Antibody substitutions against an HK97 gp10 family phage protein

The target is an HK97 gp10 family phage protein from the Bacillus cereus group.

Target sequence: MASFKFNGNAVGKAIERASKEALEDVLNDLVKASSGAAPHDEGTLEKSWSKEISKDGEGFVGTVSYAVRGENGYNYAIKMHEQQYNLGEKSLAKGGGTGMSGANYQVGSHFLTRPLHGEEAAYQKYVAKQVAKVIE

Starting antibody Fv, numbered sequentially along each chain: VH: QVQLVQSGGGVVQPGRSLKLSCLASGYDVDAGPLNWVKQRPGRGLEWIGRIRFSTGRTHYNQDFKDRFTISRDKSKNTLYLQMNSLRPEDTAVYYCARSGMFQIEDWGQGTLVTVSS VL: DIQMTQSPSTLSASVGDRVTITCKASENINEDLSWYQQKPGKAPKLLIYGIAELHTGVPSRFSGSGSGTDFTLTISSLQPDDFATYYCGQDKRAIWTFGQGTKVEVK

Computed backbone of the complex, before any changes:
Amino acid sequence: MASFKFNGNAVGKAIERASKEALEDVLNDLVKASSGAAPHDEGTLEKSWSKEISKDGEGFVGTVSYAVRGENGYNYAIKMHEQQYNLGEKSLAKGGGTGMSGANYQVGSHFLTRPLHGEEAAYQKYVAKQVAKVIE
Amino acid sequence: QVQLVQSGGGVVQPGRSLKLSCLASGYDVDAGPLNWVKQRPGRGLEWIGRIRFSTGRTHYNQDFKDRFTISRDKSKNTLYLQMNSLRPEDTAVYYCARSGMFQIEDWGQGTLVTVSS
Amino acid sequence: DIQMTQSPSTLSASVGDRVTITCKASENINEDLSWYQQKPGKAPKLLIYGIAELHTGVPSRFSGSGSGTDFTLTISSLQPDDFATYYCGQDKRAIWTFGQGTKVEVK
């Protein structure tokens, strides 16, 4: 499981709702970018994503995870994420994943953390803007 | 390939009701809100409202909130517009459209509603 | 509600012309401005979002500029495919409003 954390203070029902919805939008974009950057293995890895939003104090945390379990329940997605290896023809043909900033993330290792780090500033701006829309 | 396929239009008399449908496919329908937009003949675009598929939560243009209701059926990936107490000025093409993160991005083909006096 | 006013309402132009369409908002809308193209009998098509960001597949002859309340769509060299009606739209307060449209037609 690899994940990222967005910290924000949500006070009041309207702000809490806007924060959760904006975070959902960010997580959907991260899944799109990271699944596009994931190596192709009959689609198993790139389809193994899950999303979760949970409370962390007065703020919220969005989490994206990939999990490909073997016979012993071991999560092979961690190994696929962290190790460099030669890409097959289908992986090379994917063209990568594109984030909300317009940046393209090549197919390869660190397919979740590269888009997360590359898009983080844009994601923070997006969430702040969506919350501001309900305060005004 | 996002596809928004619309149905349910037609000719109706004033005072009647009509329900429009929009079938969404080719993407995760939880990935952003779906909108309804009205365009009267020879006129510009008028936003009716939107719904977030994941929660069913709606937001409306105040001009439409009293007579128009947006809903969805997650199991059918279908967006609805319920239009009540129809008037001749409701004669228009109605579009369903998907929001991206910044903008309305993908549009259905439009559904013509004619309210004859 | 934030009102969007476009000018001109109609514009006659020839292929190869530089075309400029303006859009004014009744208050500051930050960067929340988009441009749409619509041909008769067709749904609108996104051209530009965030004032100046070209949507995927939009030709580079289209560009957007402006800030705050005053915005411009420019077509650097008009092509036959560009005769259409153009709309600006905004959603600063999570409610969409659109300009009345600018029709670009053959001179």

Every structure and binding effect here comes from computation and would have to be checked by experiment.

1. Problem: Light-chain Glu53, in CDR-L2, has no stable contact with the target. Is the E53I candidate predicted to bind better than the reference, the best design so far? Solution: No, it is predicted to be worse and is dropped. Isoleucine makes no lasting contact either, so the contacts do not explain the decline.

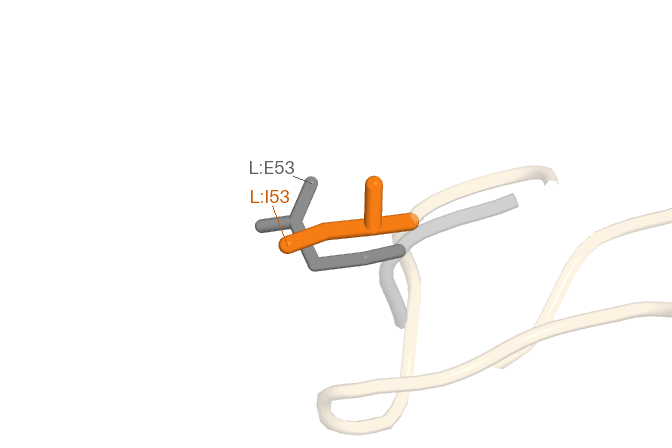
Light-chain E53I, with no target residue near enough to draw; close-ups show old side chains in gray, new ones in orange and target residues in blue. Each close-up shows one of several predicted models, with close polar atoms joined by dashes; some don't hold up in repeat predictions, and the text doesn't count them.

2. Problem: Light-chain Asn30, in CDR-L1, makes no persistent target contact. Is N30D predicted to make binding better, worse or the same? Solution: Better, and this candidate becomes the reference. Asp30 forms a salt bridge with target Lys129. Aspartate keeps asparagine's shape while adding a negative charge, which probably suits this lysine-rich helix.

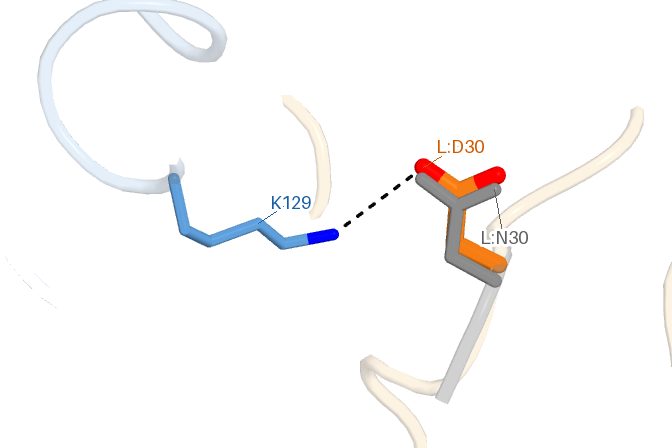
Light-chain N30D with target Lys129.

3. Problem: In the new reference, light-chain Glu53 still has no stable partner. Can E53I be regarded as beneficial for predicted engagement of the target? Solution: No, it is detrimental and is discarded. Ile53 rests against target Ser101, heavy-chain Met101 gains target Tyr123, and light-chain Glu31 pairs with target Lys125. However, light-chain Asp30 loses its salt bridge to target Lys129, which may outweigh those gains.

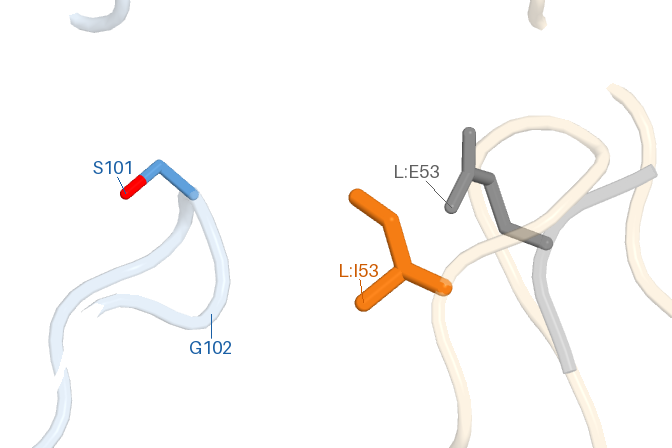
Light-chain E53I with target Ser101 and Gly102.

4. Problem: Light-chain Asp30 pairs with target Lys129. Is D30S predicted to make the antibody stickier? Solution: No, it is predicted to be far less sticky, and Asp30 stays. The model cannot place this candidate reliably on the target. Serine cannot form the salt bridge, but the starting asparagine was also neutral, so charge alone does not account for so large a drop.

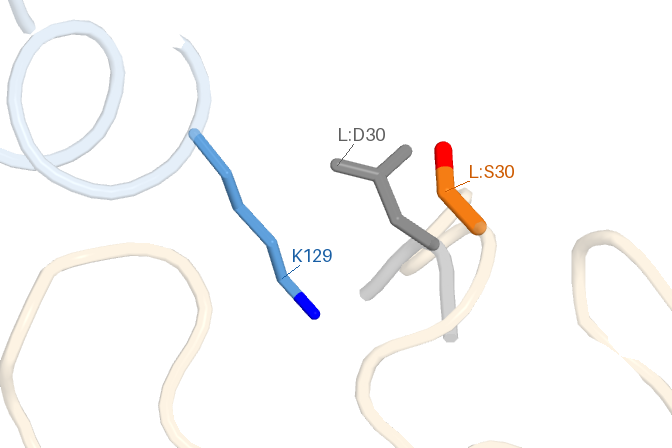
Light-chain D30S with target Lys129.

5. Problem: Heavy-chain Ala31, in CDR-H1, lies against target Asn28, while heavy-chain Gly100, in CDR-H3, has no regular contact. Say whether A31L with G100H raises predicted binding. Solution: It does, and both enter the reference. Leu31 touches target Asn28, Val31 and Trp49, while His100 hydrogen-bonds to target Asp29 and lies against Lys32. Neighboring contacts shift, and light-chain Asp30 loses its salt bridge. Leucine plausibly covers a hydrophobic patch beyond alanine's reach and histidine adds a polar partner, but their contributions cannot be separated.

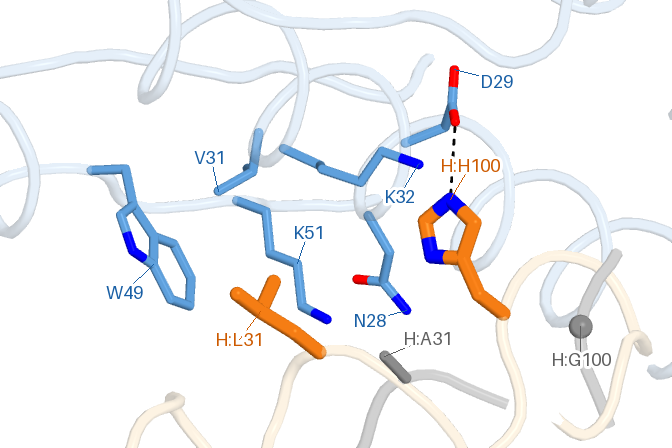
Heavy-chain A31L and G100H with target Asn28, Asp29, Val31, Lys32, Trp49 and Lys51.

6. Problem: Heavy-chain Thr58, in CDR-H2, does not consistently touch the target. In the model, does T58I tighten or loosen the complex? Solution: Neither; the modelled complex is about as tight, and the reference stands. Isoleucine also finds no partner, so its extra hydrophobic surface probably goes unused.

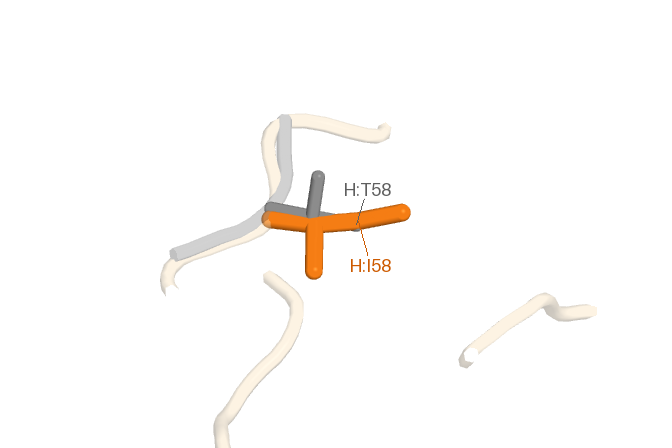
Heavy-chain T58I, with no target residue close enough to show.

7. Problem: Heavy-chain Phe102, in CDR-H3, leans on target Tyr126 and Gln130, and light-chain Glu53 remains unpaired. Is the candidate with heavy-chain F102T and light-chain E53I predicted to be the better binder? Solution: No, it is predicted to be comparable, and neither is kept. The smaller Thr102 retains only Tyr126, while Ile53 meets target Ser101. Light-chain Glu31 gains a salt bridge to target Lys125, and light-chain Tyr49 hydrogen-bonds to the target's Met100 backbone. Gains and losses may cancel.

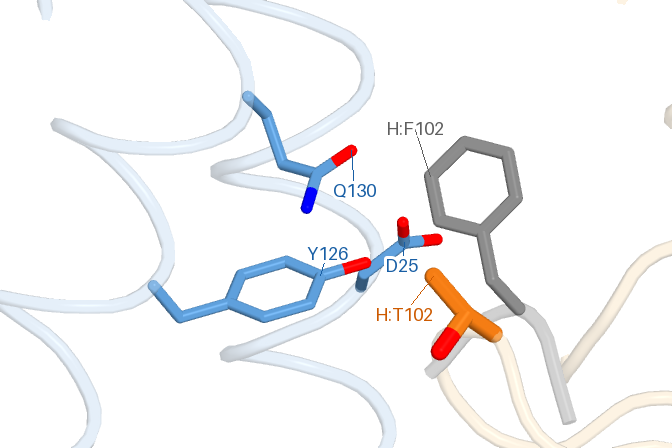
Heavy-chain F102T with target Asp25, Tyr126 and Gln130.

8. Problem: Heavy-chain Arg52, in CDR-H2, forms salt bridges with target Glu21, Glu24 and Asp25. Light-chain Tyr49, in the framework, grazes target Met100. Is predicted binding better, worse or the same with heavy-chain R52T and light-chain Y49L? Solution: Far worse, and both are rejected. No trustworthy binding arrangement emerges. Short, neutral threonine cannot balance the acidic cluster, which is the likelier cause, although Y49L may contribute.

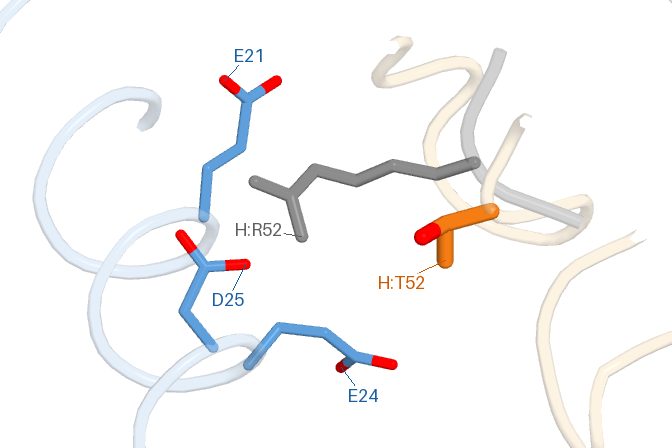
Heavy-chain R52T with target Glu21, Glu24 and Asp25.

9. Problem: Heavy-chain Gly32, in CDR-H1, only brushes target Asn28, as light-chain Tyr49 does target Met100. Can heavy-chain G32I with light-chain Y49F be regarded as beneficial in the model? Solution: No, the pair is detrimental and is set aside. Neither new residue holds a contact. Heavy-chain Leu31 gains a backbone hydrogen bond to target Asn28, but heavy-chain Asp30 loses its bond to target Lys51, and heavy-chain Arg52 its bridge to target Glu24. A branched residue replacing glycine may distort the loop, though the missing tyrosine hydroxyl could also matter.

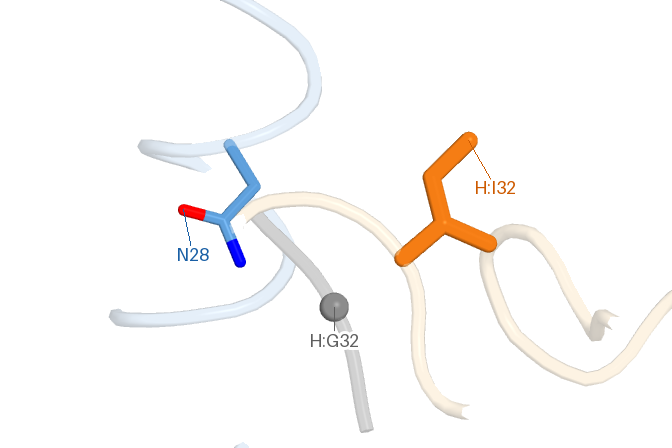
Heavy-chain G32I with target Asn28.

10. Problem: Heavy-chain Asp30 makes a backbone hydrogen bond with target Lys51, and light-chain Glu31 forms a salt bridge with target Lys129. Are heavy-chain D30E and light-chain E31T predicted to make the antibody stickier? Solution: No, predicted binding is about unchanged, so the reference remains. Glu30 preserves the backbone bond and Thr31 hydrogen-bonds to Lys129, although heavy-chain Phe102 loses target Tyr126 and Gln130. Both replacements keep a polar link to the same partner, which may explain the tolerance.

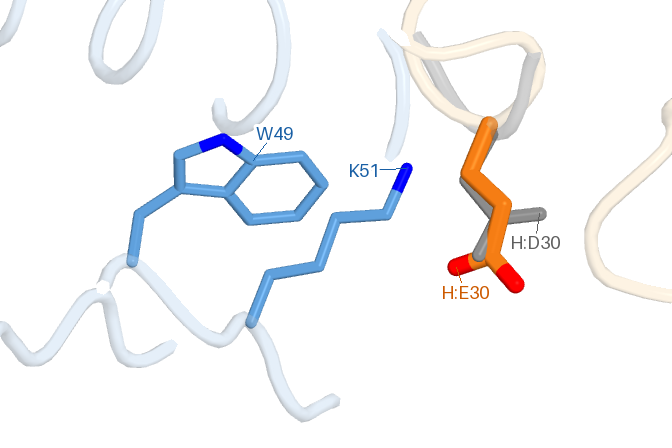
Heavy-chain D30E with target Trp49 and Lys51.

11. Problem: Heavy-chain Arg52 bridges target Glu21, Glu24 and Asp25, while light-chain Ala94, in CDR-L3, just reaches target Lys133. Say whether heavy-chain R52K with light-chain A94Y raises predicted binding. Solution: It doesn't; it lowers it, and neither is retained. Lys52 keeps Glu21 and Glu24 but misses Asp25. Tyr94 hydrogen-bonds to the target's Gln130 backbone, while heavy-chain Phe102 and light-chain Asp91 lose contacts along that helix. Arginine's broad guanidinium group may span the acids better than lysine's amine, but the bulky tyrosine could share responsibility.

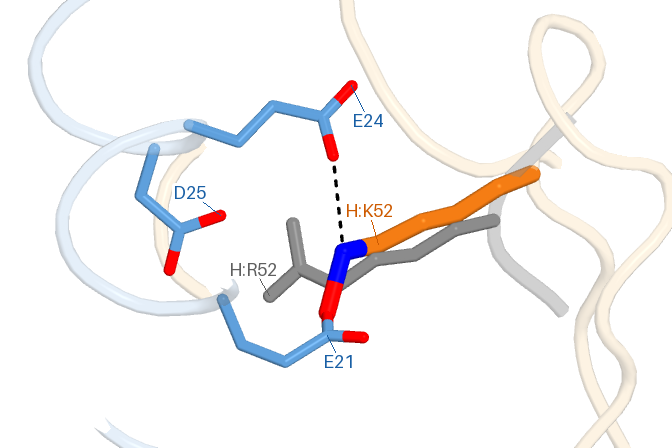
Heavy-chain R52K with target Glu21, Glu24 and Asp25.

12. Problem: Heavy-chain Pro33, in CDR-H1, and light-chain Ile51 and Glu53, in CDR-L2, all lack stable target contacts. In the model, does heavy-chain P33K with light-chain I51A and E53I tighten or loosen the complex? Solution: It tightens the modelled complex, and all three join the reference. Lys33 forms a salt bridge with target Asp25, Ile53 lies against target Ser101 and Gly102, and Ala51 has no regular partner. Heavy-chain Arg52 and Arg57 add contacts with target Glu21, though light-chain Asp32 loses a bridge to target Lys133. Extra positive charge beside the acidic helix is a plausible reason, particularly as E53I alone was unfavorable earlier, but no substitution is isolated here.

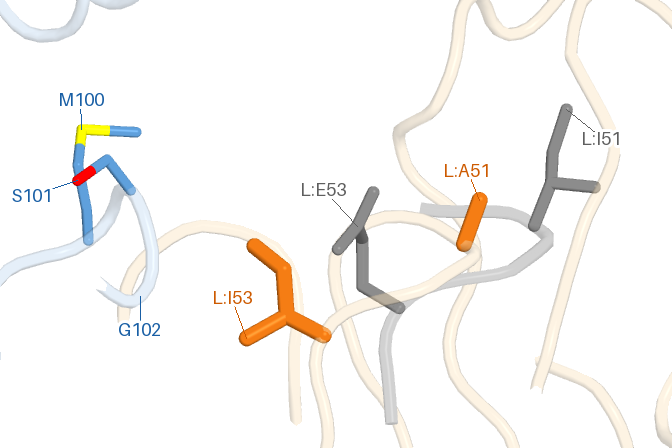
Light-chain E53I and I51A with target Met100, Ser101 and Gly102.

13. Problem: Heavy-chain Phe102 rests on target Tyr126. Light-chain Glu31 pairs with target Lys125 and Lys129, and light-chain Asp91 has a backbone hydrogen bond with target Lys133. Is the candidate with heavy-chain F102T and light-chain E31D and D91N predicted to be the better binder? Solution: No, it is predicted to be comparable and is not adopted. The shorter Thr102 and Asp31 only skim Tyr126 and Lys129, respectively, and Asn91 holds no contact. These losses cost surprisingly little, suggesting that other positions carry more of the interface.

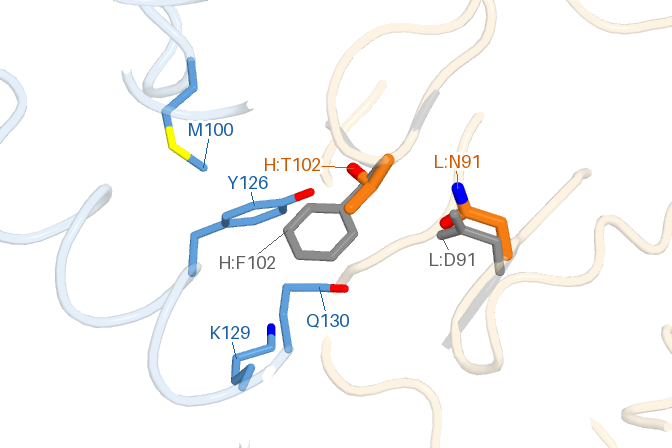
Heavy-chain F102T and light-chain D91N with target Met100, Tyr126, Lys129 and Gln130.

14. Problem: Light-chain Lys92, in CDR-L3, makes a backbone hydrogen bond with target Lys133. Does K92Y leave predicted binding better, worse or the same? Solution: About the same, so Lys92 stays. Tyr92 keeps that bond and lies against target Lys129 and Lys133. Meanwhile, light-chain Asp30 loses packing with Lys129 and light-chain Glu31 loses its bridge to target Lys125, perhaps offsetting what the ring adds.

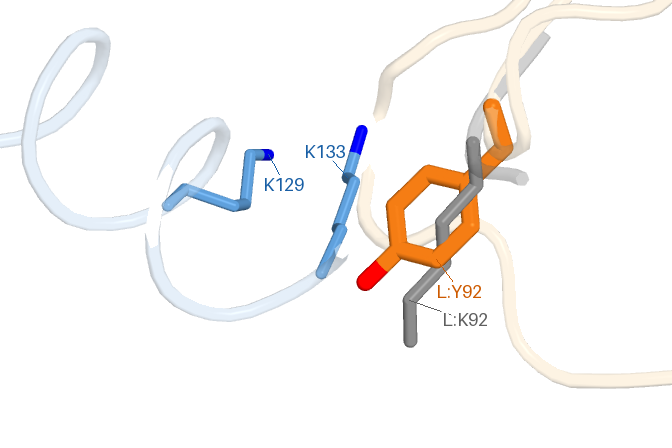
Light-chain K92Y with target Lys129 and Lys133.

15. Problem: Heavy-chain Arg57 forms a salt bridge with target Glu21 but sits close to the like-charged target Arg17. Heavy-chain Met101 nestles among target Asp25, Asp29, Met100 and Tyr126. Can R57Y with M101I be regarded as beneficial for predicted engagement? Solution: No, the pair is detrimental and is dropped. Tyr57 removes the like-charge pairing but meets Glu21 without a salt bridge, and Ile101 no longer reaches target Met100. Bridges from heavy-chain Glu105 to target Lys32 and light-chain Glu31 to target Lys125 also disappear. Losing arginine's charge or methionine's flexible reach could each explain the decline.

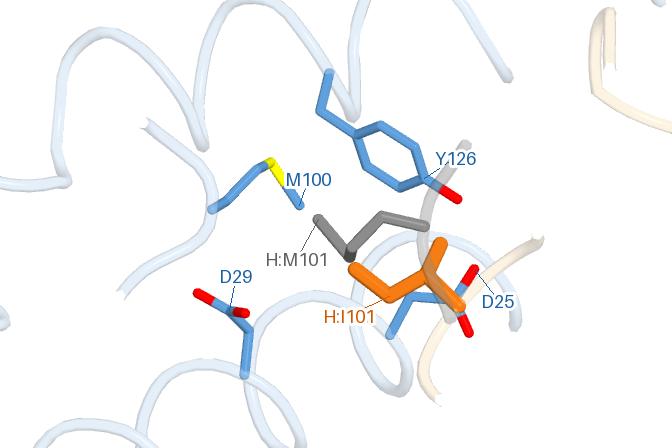
Heavy-chain M101I with target Asp25, Asp29, Met100 and Tyr126.

16. Problem: Heavy-chain Asp28 lies against target Trp49, and heavy-chain Phe53 has no lasting contact. Are D28N and F53W predicted to make the antibody stickier? Solution: No, predicted binding is about unchanged, and neither is carried forward. Asn28 still meets Trp49, suggesting that this contact depends more on shape than on charge, while Trp53 finds no partner.

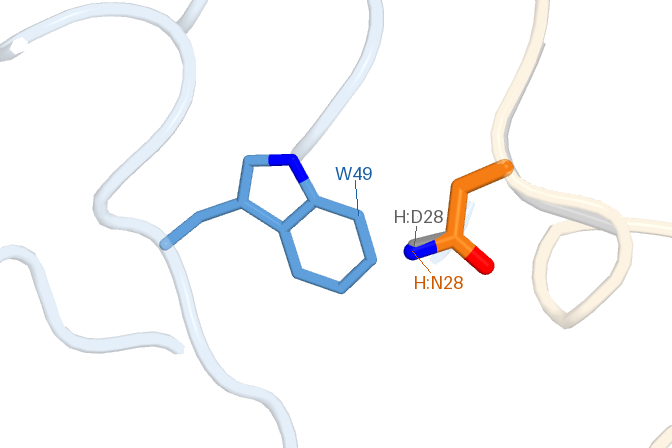
Heavy-chain D28N with target Trp49.

The best design overall is candidate 12, carrying heavy-chain A31L, P33K and G100H and light-chain N30D, I51A and E53I. Its interface is modelled with confidence, and it is predicted to bind far better than the starting antibody.

Final sequence: VH: QVQLVQSGGGVVQPGRSLKLSCLASGYDVDLGKLNWVKQRPGRGLEWIGRIRFSTGRTHYNQDFKDRFTISRDKSKNTLYLQMNSLRPEDTAVYYCARSHMFQIEDWGQGTLVTVSS VL: DIQMTQSPSTLSASVGDRVTITCKASENIDEDLSWYQQKPGKAPKLLIYGAAILHTGVPSRFSGSGSGTDFTLTISSLQPDDFATYYCGQDKRAIWTFGQGTKVEVK

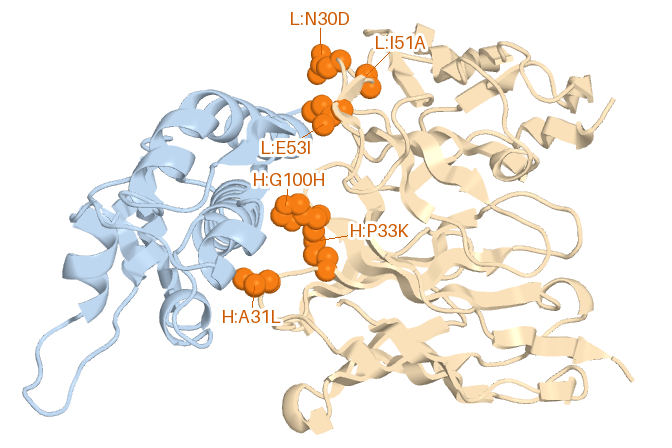
The whole final complex, with the target in pale blue, the antibody in pale orange and side chains that differ from the start as orange spheres.

The predictions favor matching charges to two target helices. The acidic stretch of Glu21, Glu24 and Asp25 is served by heavy-chain Arg52, supported by Lys33 and Arg57. The basic stretch around Lys125 and Lys129 is met by light-chain Asp30, Glu31 and Asp32. Of these, Asp30 has the clearest support from single substitutions, while position 31 appears more tolerant.

The favored design also places hydrophobic heavy-chain Leu31 against target Val31 and Trp49, hydrogen-bonding heavy-chain His100 at target Asp29, and flexible heavy-chain Met101 against target Met100 and Tyr126. Light-chain Ile53 is supported only in combination.

The predictions argue against serine at light-chain position 30 and against E53I on its own. With less certainty, because the substitutions came in pairs, they discourage replacing heavy-chain Gly32, Arg52, Arg57 or Met101, or light-chain Tyr49 or Ala94. Adding hydrophobic bulk where no target residue is in reach brings no predicted benefit.